Student: The target is a bacterial protein with a MarR-type helix-turn-helix domain. Its site is mostly helical, mixing arginines and polar residues with hydrophobic side chains.

Target sequence: MAPLQNQTDPIIDPQDESSFFYQAGVYAPDKSIGFLMRRVLSSILQLADAQLAEQGLTYVQWLPLYKLLICADTNSSTLAKDLGMDPASVTRALDRIEAKGLLRRERSTTDRRVVHLVLTEEGRSVATQVPKVLTKVLNGHLRGFSHSECTLMLSMLQRMLVNGDALRDALTQEPAKPPIQTNEADRDPRD

Starting minibinder, 63 residues: PSEKALKELKIKLDDAEDNFEGNVIFAKLDSFDGKDDAEKAKKAYEKMVSDSKQIIEDFIKNN

Computed backbone of the complex, before any changes:
Amino acid sequence: MAPLQNQTDPIIDPQDESSFFYQAGVYAPDKSIGFLMRRVLSSILQLADAQLAEQGLTYVQWLPLYKLLICADTNSSTLAKDLGMDPASVTRALDRIEAKGLLRRERSTTDRRVVHLVLTEEGRSVATQVPKVLTKVLNGHLRGFSHSECTLMLSMLQRMLVNGDALRDALTQEPAKPPIQTNEADRDPRD
Amino acid sequence: PSEKALKELKIKLDDAEDNFEGNVIFAKLDSFDGKDDAEKAKKAYEKMVSDSKQIIEDFIKNN
Repeated sequence: MAPLQNQTDPIIDPQDESSFFYQAGVYAPDKSIGFLMRRVLSSILQLADAQLAEQGLTYVQWLPLYKLLICADTNSSTLAKDLGMDPASVTRALDRIEAKGLLRRERSTTDRRVVHLVLTEEGRSVATQVPKVLTKVLNGHLRGFSHSECTLMLSMLQRMLVNGDALRDALTQEPAKPPIQTNEADRDPRD
Repeated sequence: PSEKALKELKIKLDDAEDNFEGNVIFAKLDSFDGKDDAEKAKKAYEKMVSDSKQIIEDFIKNN
């Protein structure tokens, strides 16, 4: 006899707390989607790092090196933002990558505050190993999954990112300030 | 080649420091609470110190 199906499969509605998947009092960190995603990411990165160490690279070096391979004409500031790395850590990593002969810095002749990051021939060759290792590590983590399961997982993660973007966009919408009798903040800045 | 040997020493010591930074990042990603994080960070620091000592000893022996 097949087991009975659940009565409903509600769609999560922020205006209806009874629809929530995570309820107060039942939430546990070890059953959190966020925690599990963090643990899986850590597992992928550590295994990739162990293999890329054989190429003479450290984690903080191979992450920006790969970004440089796929994103031409980037700079230190954009790189730090894109990788979620502290700017000082990015600077140290770039210095160390340069010391290994894998990149060089070229100061712009039109704006001396701008420094272009250029992979050397050796840097490009080494950087191409990163996606090869990541592919191997990812497929190892996907052992036993069907292609349909992997496609569904990608779709669900992308939908979460869209929802997250919408939430962040809502935060940047400022409500009108309440009226203030003495409103020195409304002084006209120099025009 | 003394200058070349010094450059190689610096690269190795820098890599030991970068590996410590990476291991701290991994410990934070793995942490359920802060106690596991701190213990793993301590072990990563001890490994960095041990590796750096070995790198320096090898350099002295070979140069």

How should I read the results?

Tutor: The structures and binding effects are all predictions, so experiments might show something different. Each round mutates the working design, the best binder so far, and is compared with it.

Student: What do aspartate 15 to glutamate, glutamate 17 to serine and aspartate 30 to glutamine, all in the binder's first helix, do to binding?

Tutor: They greatly weaken predicted binding and are dropped. The original acids form salt bridges with target Lys100, Arg96 and Arg39, respectively, whereas the variant cannot be placed reliably. Losing negative charge may hurt, but no single mutation can be blamed.

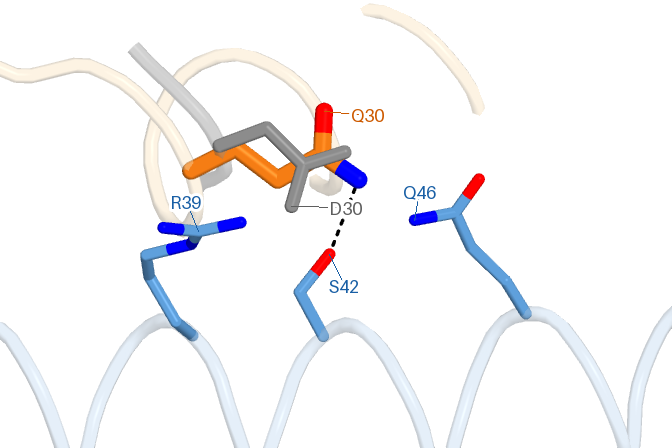
Aspartate 30 to glutamine near target Arg39, Ser42 and Gln46, with the old side chain gray, the new one orange and target residues blue. In every panel, a dashed line is a polar contact in that particular model; the text follows the consensus of the predictions, so the two can differ.

Student: Do isoleucine 25 to serine, aspartate 30 to glutamate and aspartate 36 to glutamate improve binding?

Tutor: Yes, predicted binding improves, and this becomes the working design. Glu30 keeps the hydrogen bonds to target Ser42 and Gln46 and rests against Ser42, but loses the Arg39 salt bridge. Ser25 only grazes target Tyr59, where isoleucine packed, and position 36, in the second helix, stays uninvolved. Binder Leu29 gains contact with target Leu41, so closer packing there may outweigh the losses.

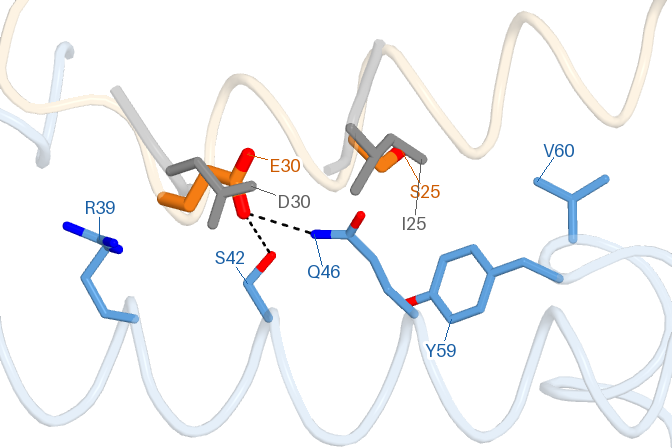
Aspartate 30 to glutamate and isoleucine 25 to serine, with target Arg39, Ser42, Gln46 and Tyr59.

Student: Is binding diminished with aspartate 14 to glutamate and lysine 28 to glutamine?

Tutor: Yes, sharply, in the prediction. Glu14 keeps aspartate's contacts with target Arg96. Position 28, previously free, gains a backbone hydrogen bond to target Arg38, while binder Leu29 stops packing against that arginine. These small shifts don't explain so large a loss.

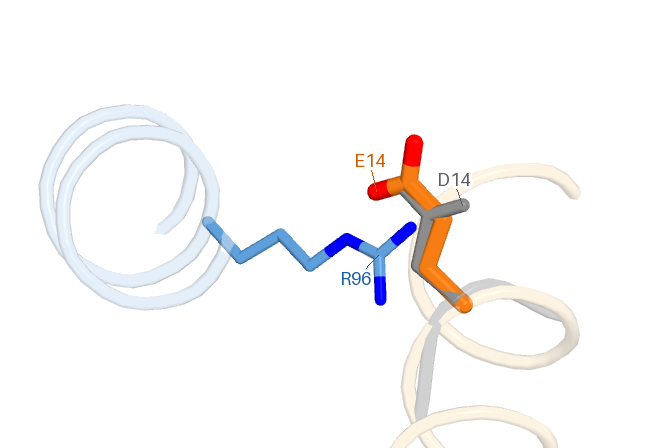
Aspartate 14 to glutamate beside target Arg96.

Student: Does it bind better with aspartate 18 to serine, glutamate 21 to leucine and glutamate 30 back to aspartate?

Tutor: No, it is predicted to bind far worse. Asp18 reaches target Thr58, Val60, Gln61 and Arg96, but serine reaches only Thr58. Leu21 forfeits the hydrogen bond to target Ser89 and the salt bridge to Arg92. Asp30 recovers target Arg39, which apparently cannot make up for removing two acids from this arginine-rich patch.

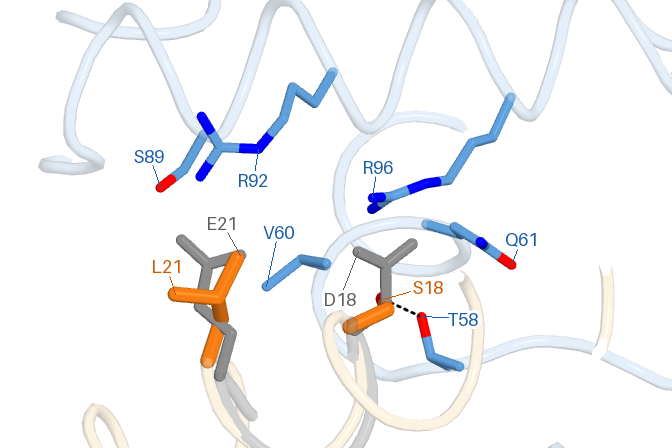
Aspartate 18 to serine and glutamate 21 to leucine, with target Thr58, Gln61, Ser89, Arg92 and Arg96.

Student: What do lysine 28 to histidine and leucine 29 to threonine do?

Tutor: They weaken modelled binding. Neither residue at 28 engages the target steadily. Thr29 still touches target Arg38 and Ser42 and adds a backbone hydrogen bond to Arg38, but misses Leu41, probably because it lacks leucine's hydrophobic reach.

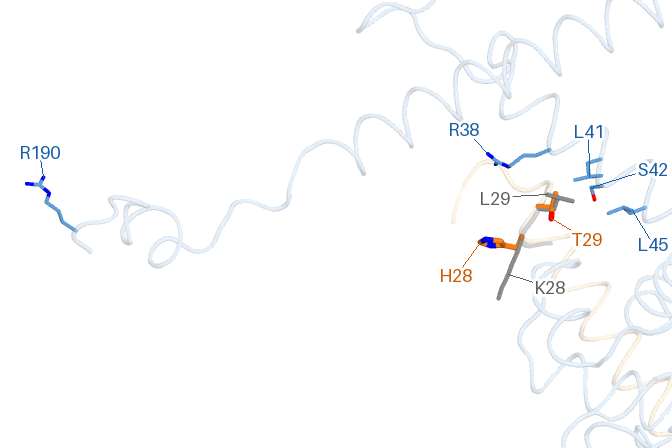
Leucine 29 to threonine and lysine 28 to histidine, with target Arg38, Leu41 and Ser42.

Student: Do aspartate 15 to tyrosine, phenylalanine 26 to histidine and phenylalanine 32 to tryptophan improve binding?

Tutor: No, computed binding is much worse, with no dependable arrangement to inspect. In the working design, Asp15 bonds to target Gln61 and Lys100, Phe26 lies against target Leu45, Gln46, Asp49 and Tyr59, and the loop's Phe32 touches target Pro29 and Phe35. Any of these patches could be disrupted.

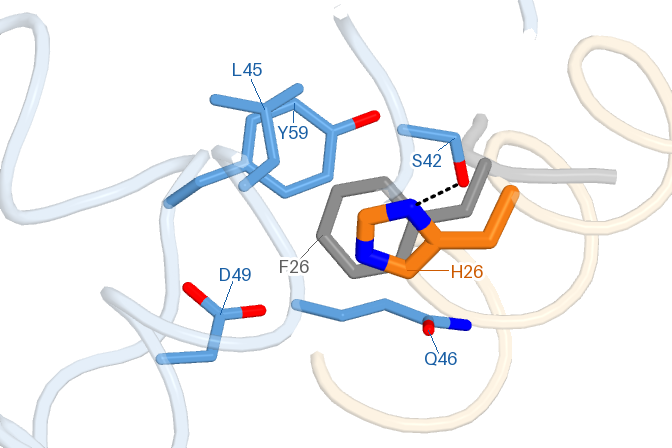
Phenylalanine 26 to histidine among target Leu45, Gln46, Asp49 and Tyr59.

Student: Is binding diminished with glutamate 17 to tryptophan, phenylalanine 26 to threonine and lysine 28 to asparagine?

Tutor: Yes, it is predicted to fall steeply, and the binder's placement becomes uncertain. Tryptophan cannot replace Glu17's salt bridge to target Arg96, and threonine is probably too small to span target Leu45 and Tyr59. Lys28 has no steady contact to lose.

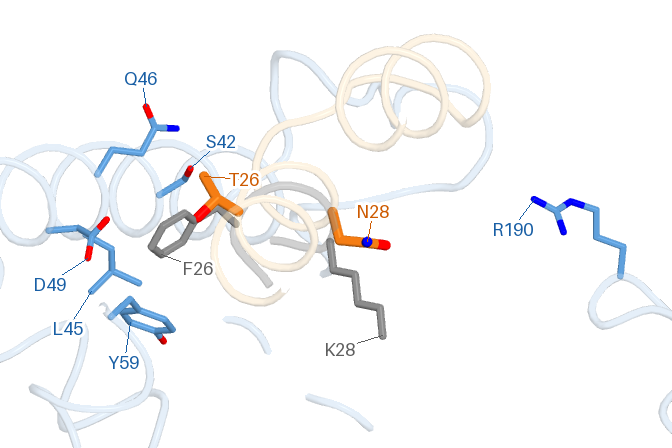
Phenylalanine 26 to threonine and lysine 28 to asparagine, with target Leu45, Tyr59 and Arg190.

Student: Does it bind better with phenylalanine 26 to tyrosine and glycine 34 to proline?

Tutor: No, far worse, by prediction. Tyr26 gains a hydrogen bond to target Asp49 but leaves Tyr59. Binder Asn19 loses target Thr58, and binder Glu21 loses target Val60 and Ser89, though other contacts appear. Position 34 stays off the target. The added hydroxyl might shift the binder, or proline might alter its second helix.

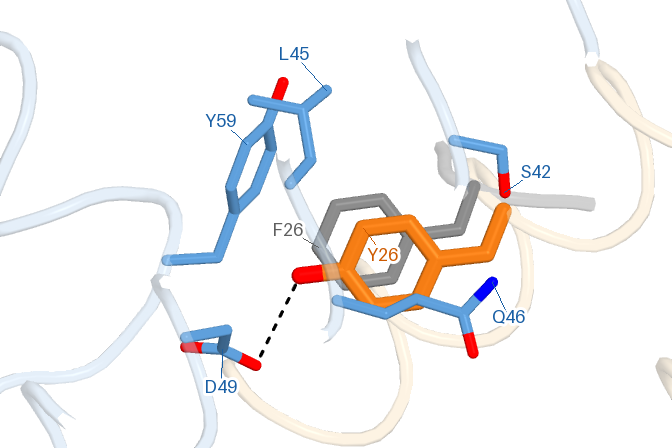
Phenylalanine 26 to tyrosine near target Leu45, Asp49 and Tyr59.

Student: What do aspartate 14 to tyrosine and aspartate 15 to asparagine do?

Tutor: They weaken predicted binding. Tyr14 still leans on target Arg96 and Asn15 on target Thr58, but the salt bridges to Arg96 and Lys100 vanish, as do the hydrogen bonds to Arg96 and Gln61. Packing alone seems a poor substitute for complementary charge.

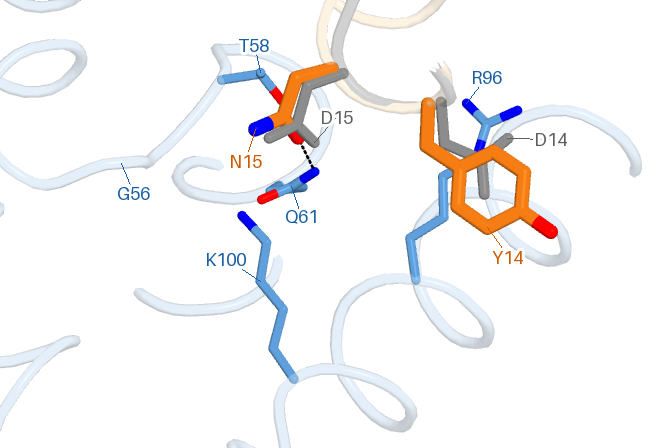
Aspartate 15 to asparagine and aspartate 14 to tyrosine, with target Thr58, Gln61, Arg96 and Lys100.

Student: Do phenylalanine 32 to proline, glycine 34 to lysine and valine 49 to isoleucine improve binding?

Tutor: No, the predicted effect is roughly neutral, so they are not kept. Pro32 retains target Phe35 but loses Pro29, Lys34 gains a hydrogen bond between its backbone and that of target Arg190, and binder position 49 stays out of contact. The loop appears fairly tolerant.

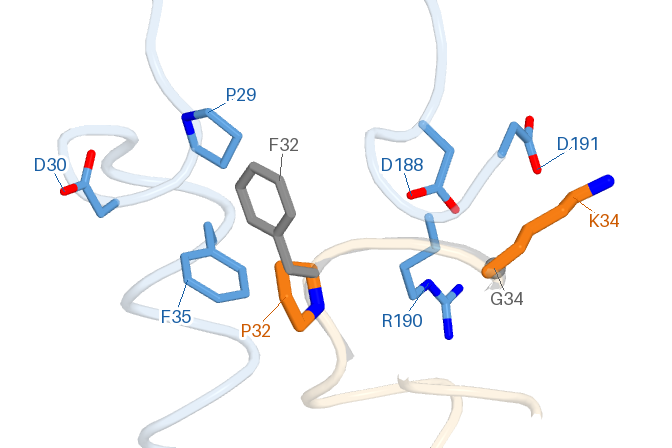
Phenylalanine 32 to proline and glycine 34 to lysine, with target Pro29, Phe35 and Arg190.

Student: Is binding diminished with aspartate 15 to glutamate, asparagine 19 to methionine and glutamate 21 to lysine?

Tutor: Yes, greatly, according to the prediction, which yields no trustworthy pose. Asp15 and Asn19 both sit against target Thr58, where longer side chains may crowd. Lys21 reverses the charge that pairs with target Arg92, plausibly causing repulsion.

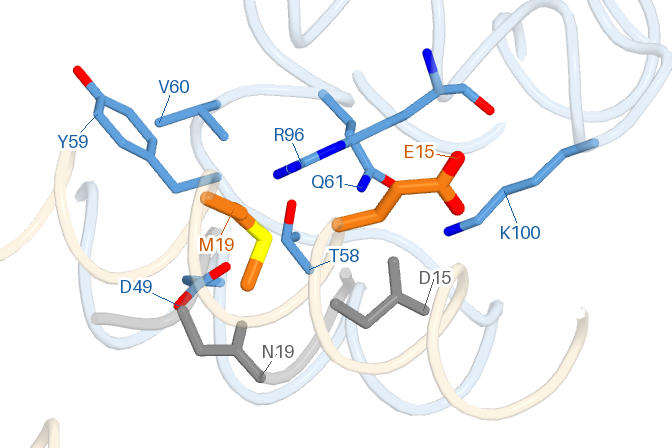
Aspartate 15 to glutamate and asparagine 19 to methionine, overlaid on the earlier design's pose, with target Thr58, Gln61 and Lys100.

Student: Does it bind better with glutamate 17 to tyrosine and aspartate 37 to phenylalanine?

Tutor: Yes, it is predicted to bind better, and both mutations join the working design. The contacts don't explain why. Tyr17 gives up a salt bridge to target Arg96 and only brushes it and Arg92, while position 37, in the second helix, makes no steady contact before or after. Binder Asp14 loses its backbone hydrogen bond to target Arg96, binder Lys10 comes near that same positive residue, and binder Leu29 loses packing against target Arg38.

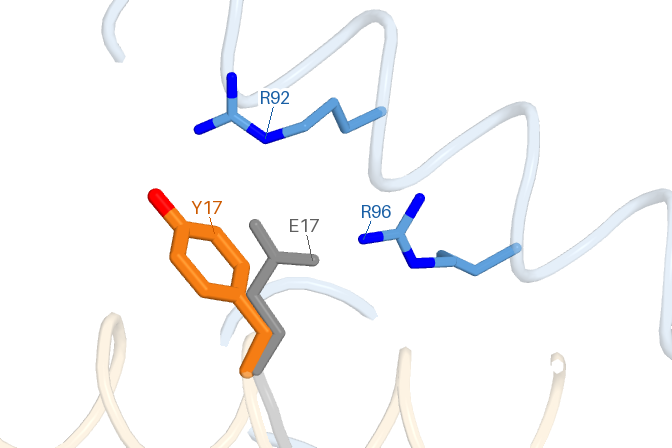
Glutamate 17 to tyrosine beside target Arg92 and Arg96.

Student: What do aspartate 15 to tyrosine and phenylalanine 32 to isoleucine do?

Tutor: They weaken computed binding severely, leaving the pose unresolved. Phe32's contacts with target Pro29 and Phe35 may suffer, but proline is tolerated there. Suspicion therefore falls on the bulky, uncharged tyrosine replacing Asp15 beside target Thr58, Gln61 and Lys100.

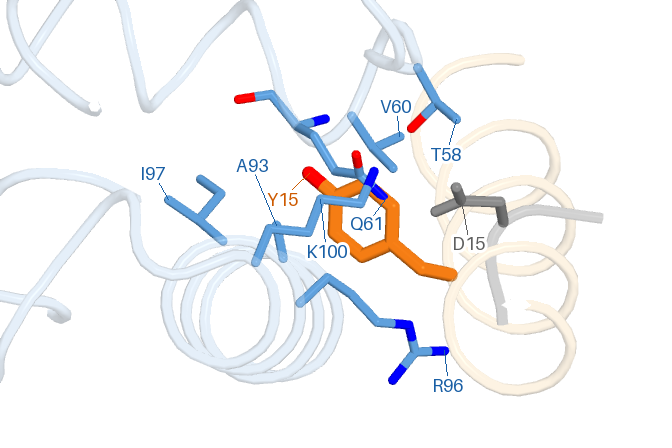
Aspartate 15 to tyrosine, overlaid on the earlier design's pose, with target Thr58, Gln61 and Lys100.

Student: Do serine 25 to tryptophan and phenylalanine 26 to methionine improve binding?

Tutor: No, they make predicted binding much worse. Trp25 packs against target Leu45 and Tyr59, where serine hardly reaches, and Met26 keeps phenylalanine's packing partners. However, position 26 loses a backbone hydrogen bond to target Ser42, and binder Glu21 loses its bond to target Ser89. The added bulk may unseat the helix, or flexible methionine may fit less well than a flat ring.

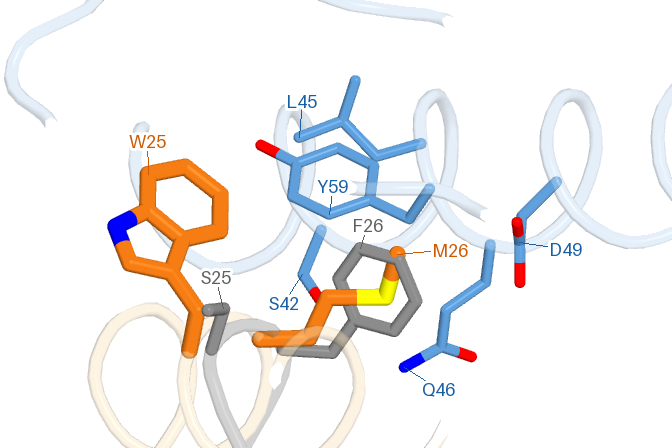
Phenylalanine 26 to methionine and serine 25 to tryptophan, with target Ser42, Leu45 and Tyr59.

Student: Is binding diminished with aspartate 15 to tyrosine, phenylalanine 26 to glutamine and glutamate 30 to serine?

Tutor: Yes, a large drop is expected, and no reliable complex emerges. The binder loses the charge facing target Lys100 and the ring against Leu45 and Tyr59, while serine may be too short to bridge target Ser42 and Gln46.

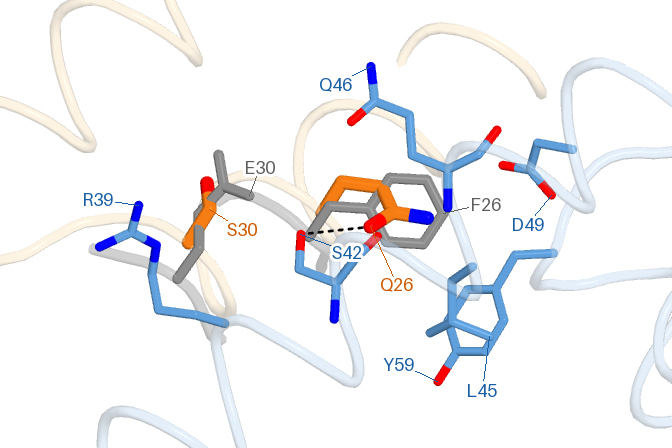
Phenylalanine 26 to glutamine and glutamate 30 to serine, with target Ser42, Leu45, Gln46 and Tyr59.

Student: Does it bind better with phenylalanine 26 to tyrosine, leucine 29 to glutamine and glutamate 30 to aspartate?

Tutor: No, modelled binding is far worse, and the new contacts are too uncertain to read. Aspartate at 30 reaches target Ser42 and Gln46 in earlier designs, so the likelier trouble is added polarity where Phe26 and Leu29 meet target Leu45 and Leu41.

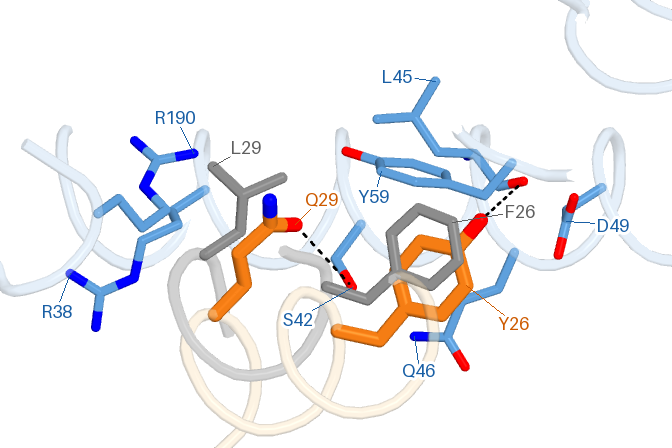
Phenylalanine 26 to tyrosine and leucine 29 to glutamine, with target Arg38, Ser42, Leu45 and Tyr59.

Student: Which design is best overall?

Tutor: The one combining isoleucine 25 to serine, aspartate 30 to glutamate, aspartate 36 to glutamate, glutamate 17 to tyrosine and aspartate 37 to phenylalanine. It is predicted to bind far better than the start, with a confidently modelled interface, though no mutation's own share is isolated.

Its sequence: PSEKALKELKIKLDDAYDNFEGNVSFAKLESFDGKEFAEKAKKAYEKMVSDSKQIIEDFIKNN

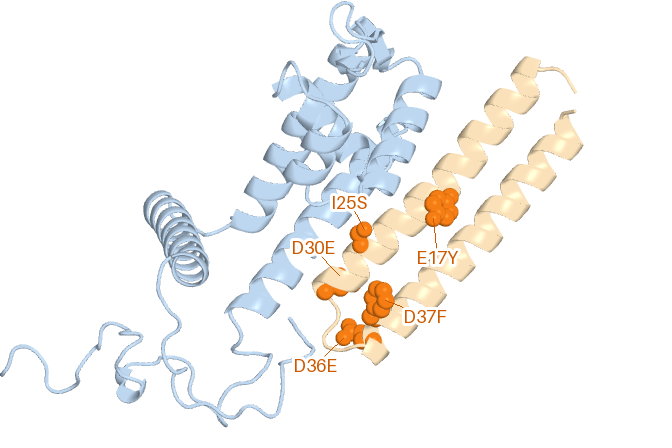
The whole final complex, with the target pale blue, the binder pale orange and side chains that differ from the start as orange spheres.

Student: What does this target want from a binder?

Tutor: The predictions favor a helix carrying an acidic patch and a hydrophobic one. Short acids at binder positions 14, 15 and 18, together with Glu21, pair with target Arg92, Arg96 and Lys100 and hydrogen-bond to Gln61 and Ser89. Further along, binder Phe26 covers target Leu45 and Tyr59, binder Leu29 reaches target Leu41, and binder Glu30 bonds to target Ser42 and Gln46. Binder positions 17, 25 and 32 appear to allow more variety.

The predictions disfavor neutralizing or reversing those four acids, enlarging Asp15, replacing Phe26 or making Leu29 polar, although each warning rests on combined mutations.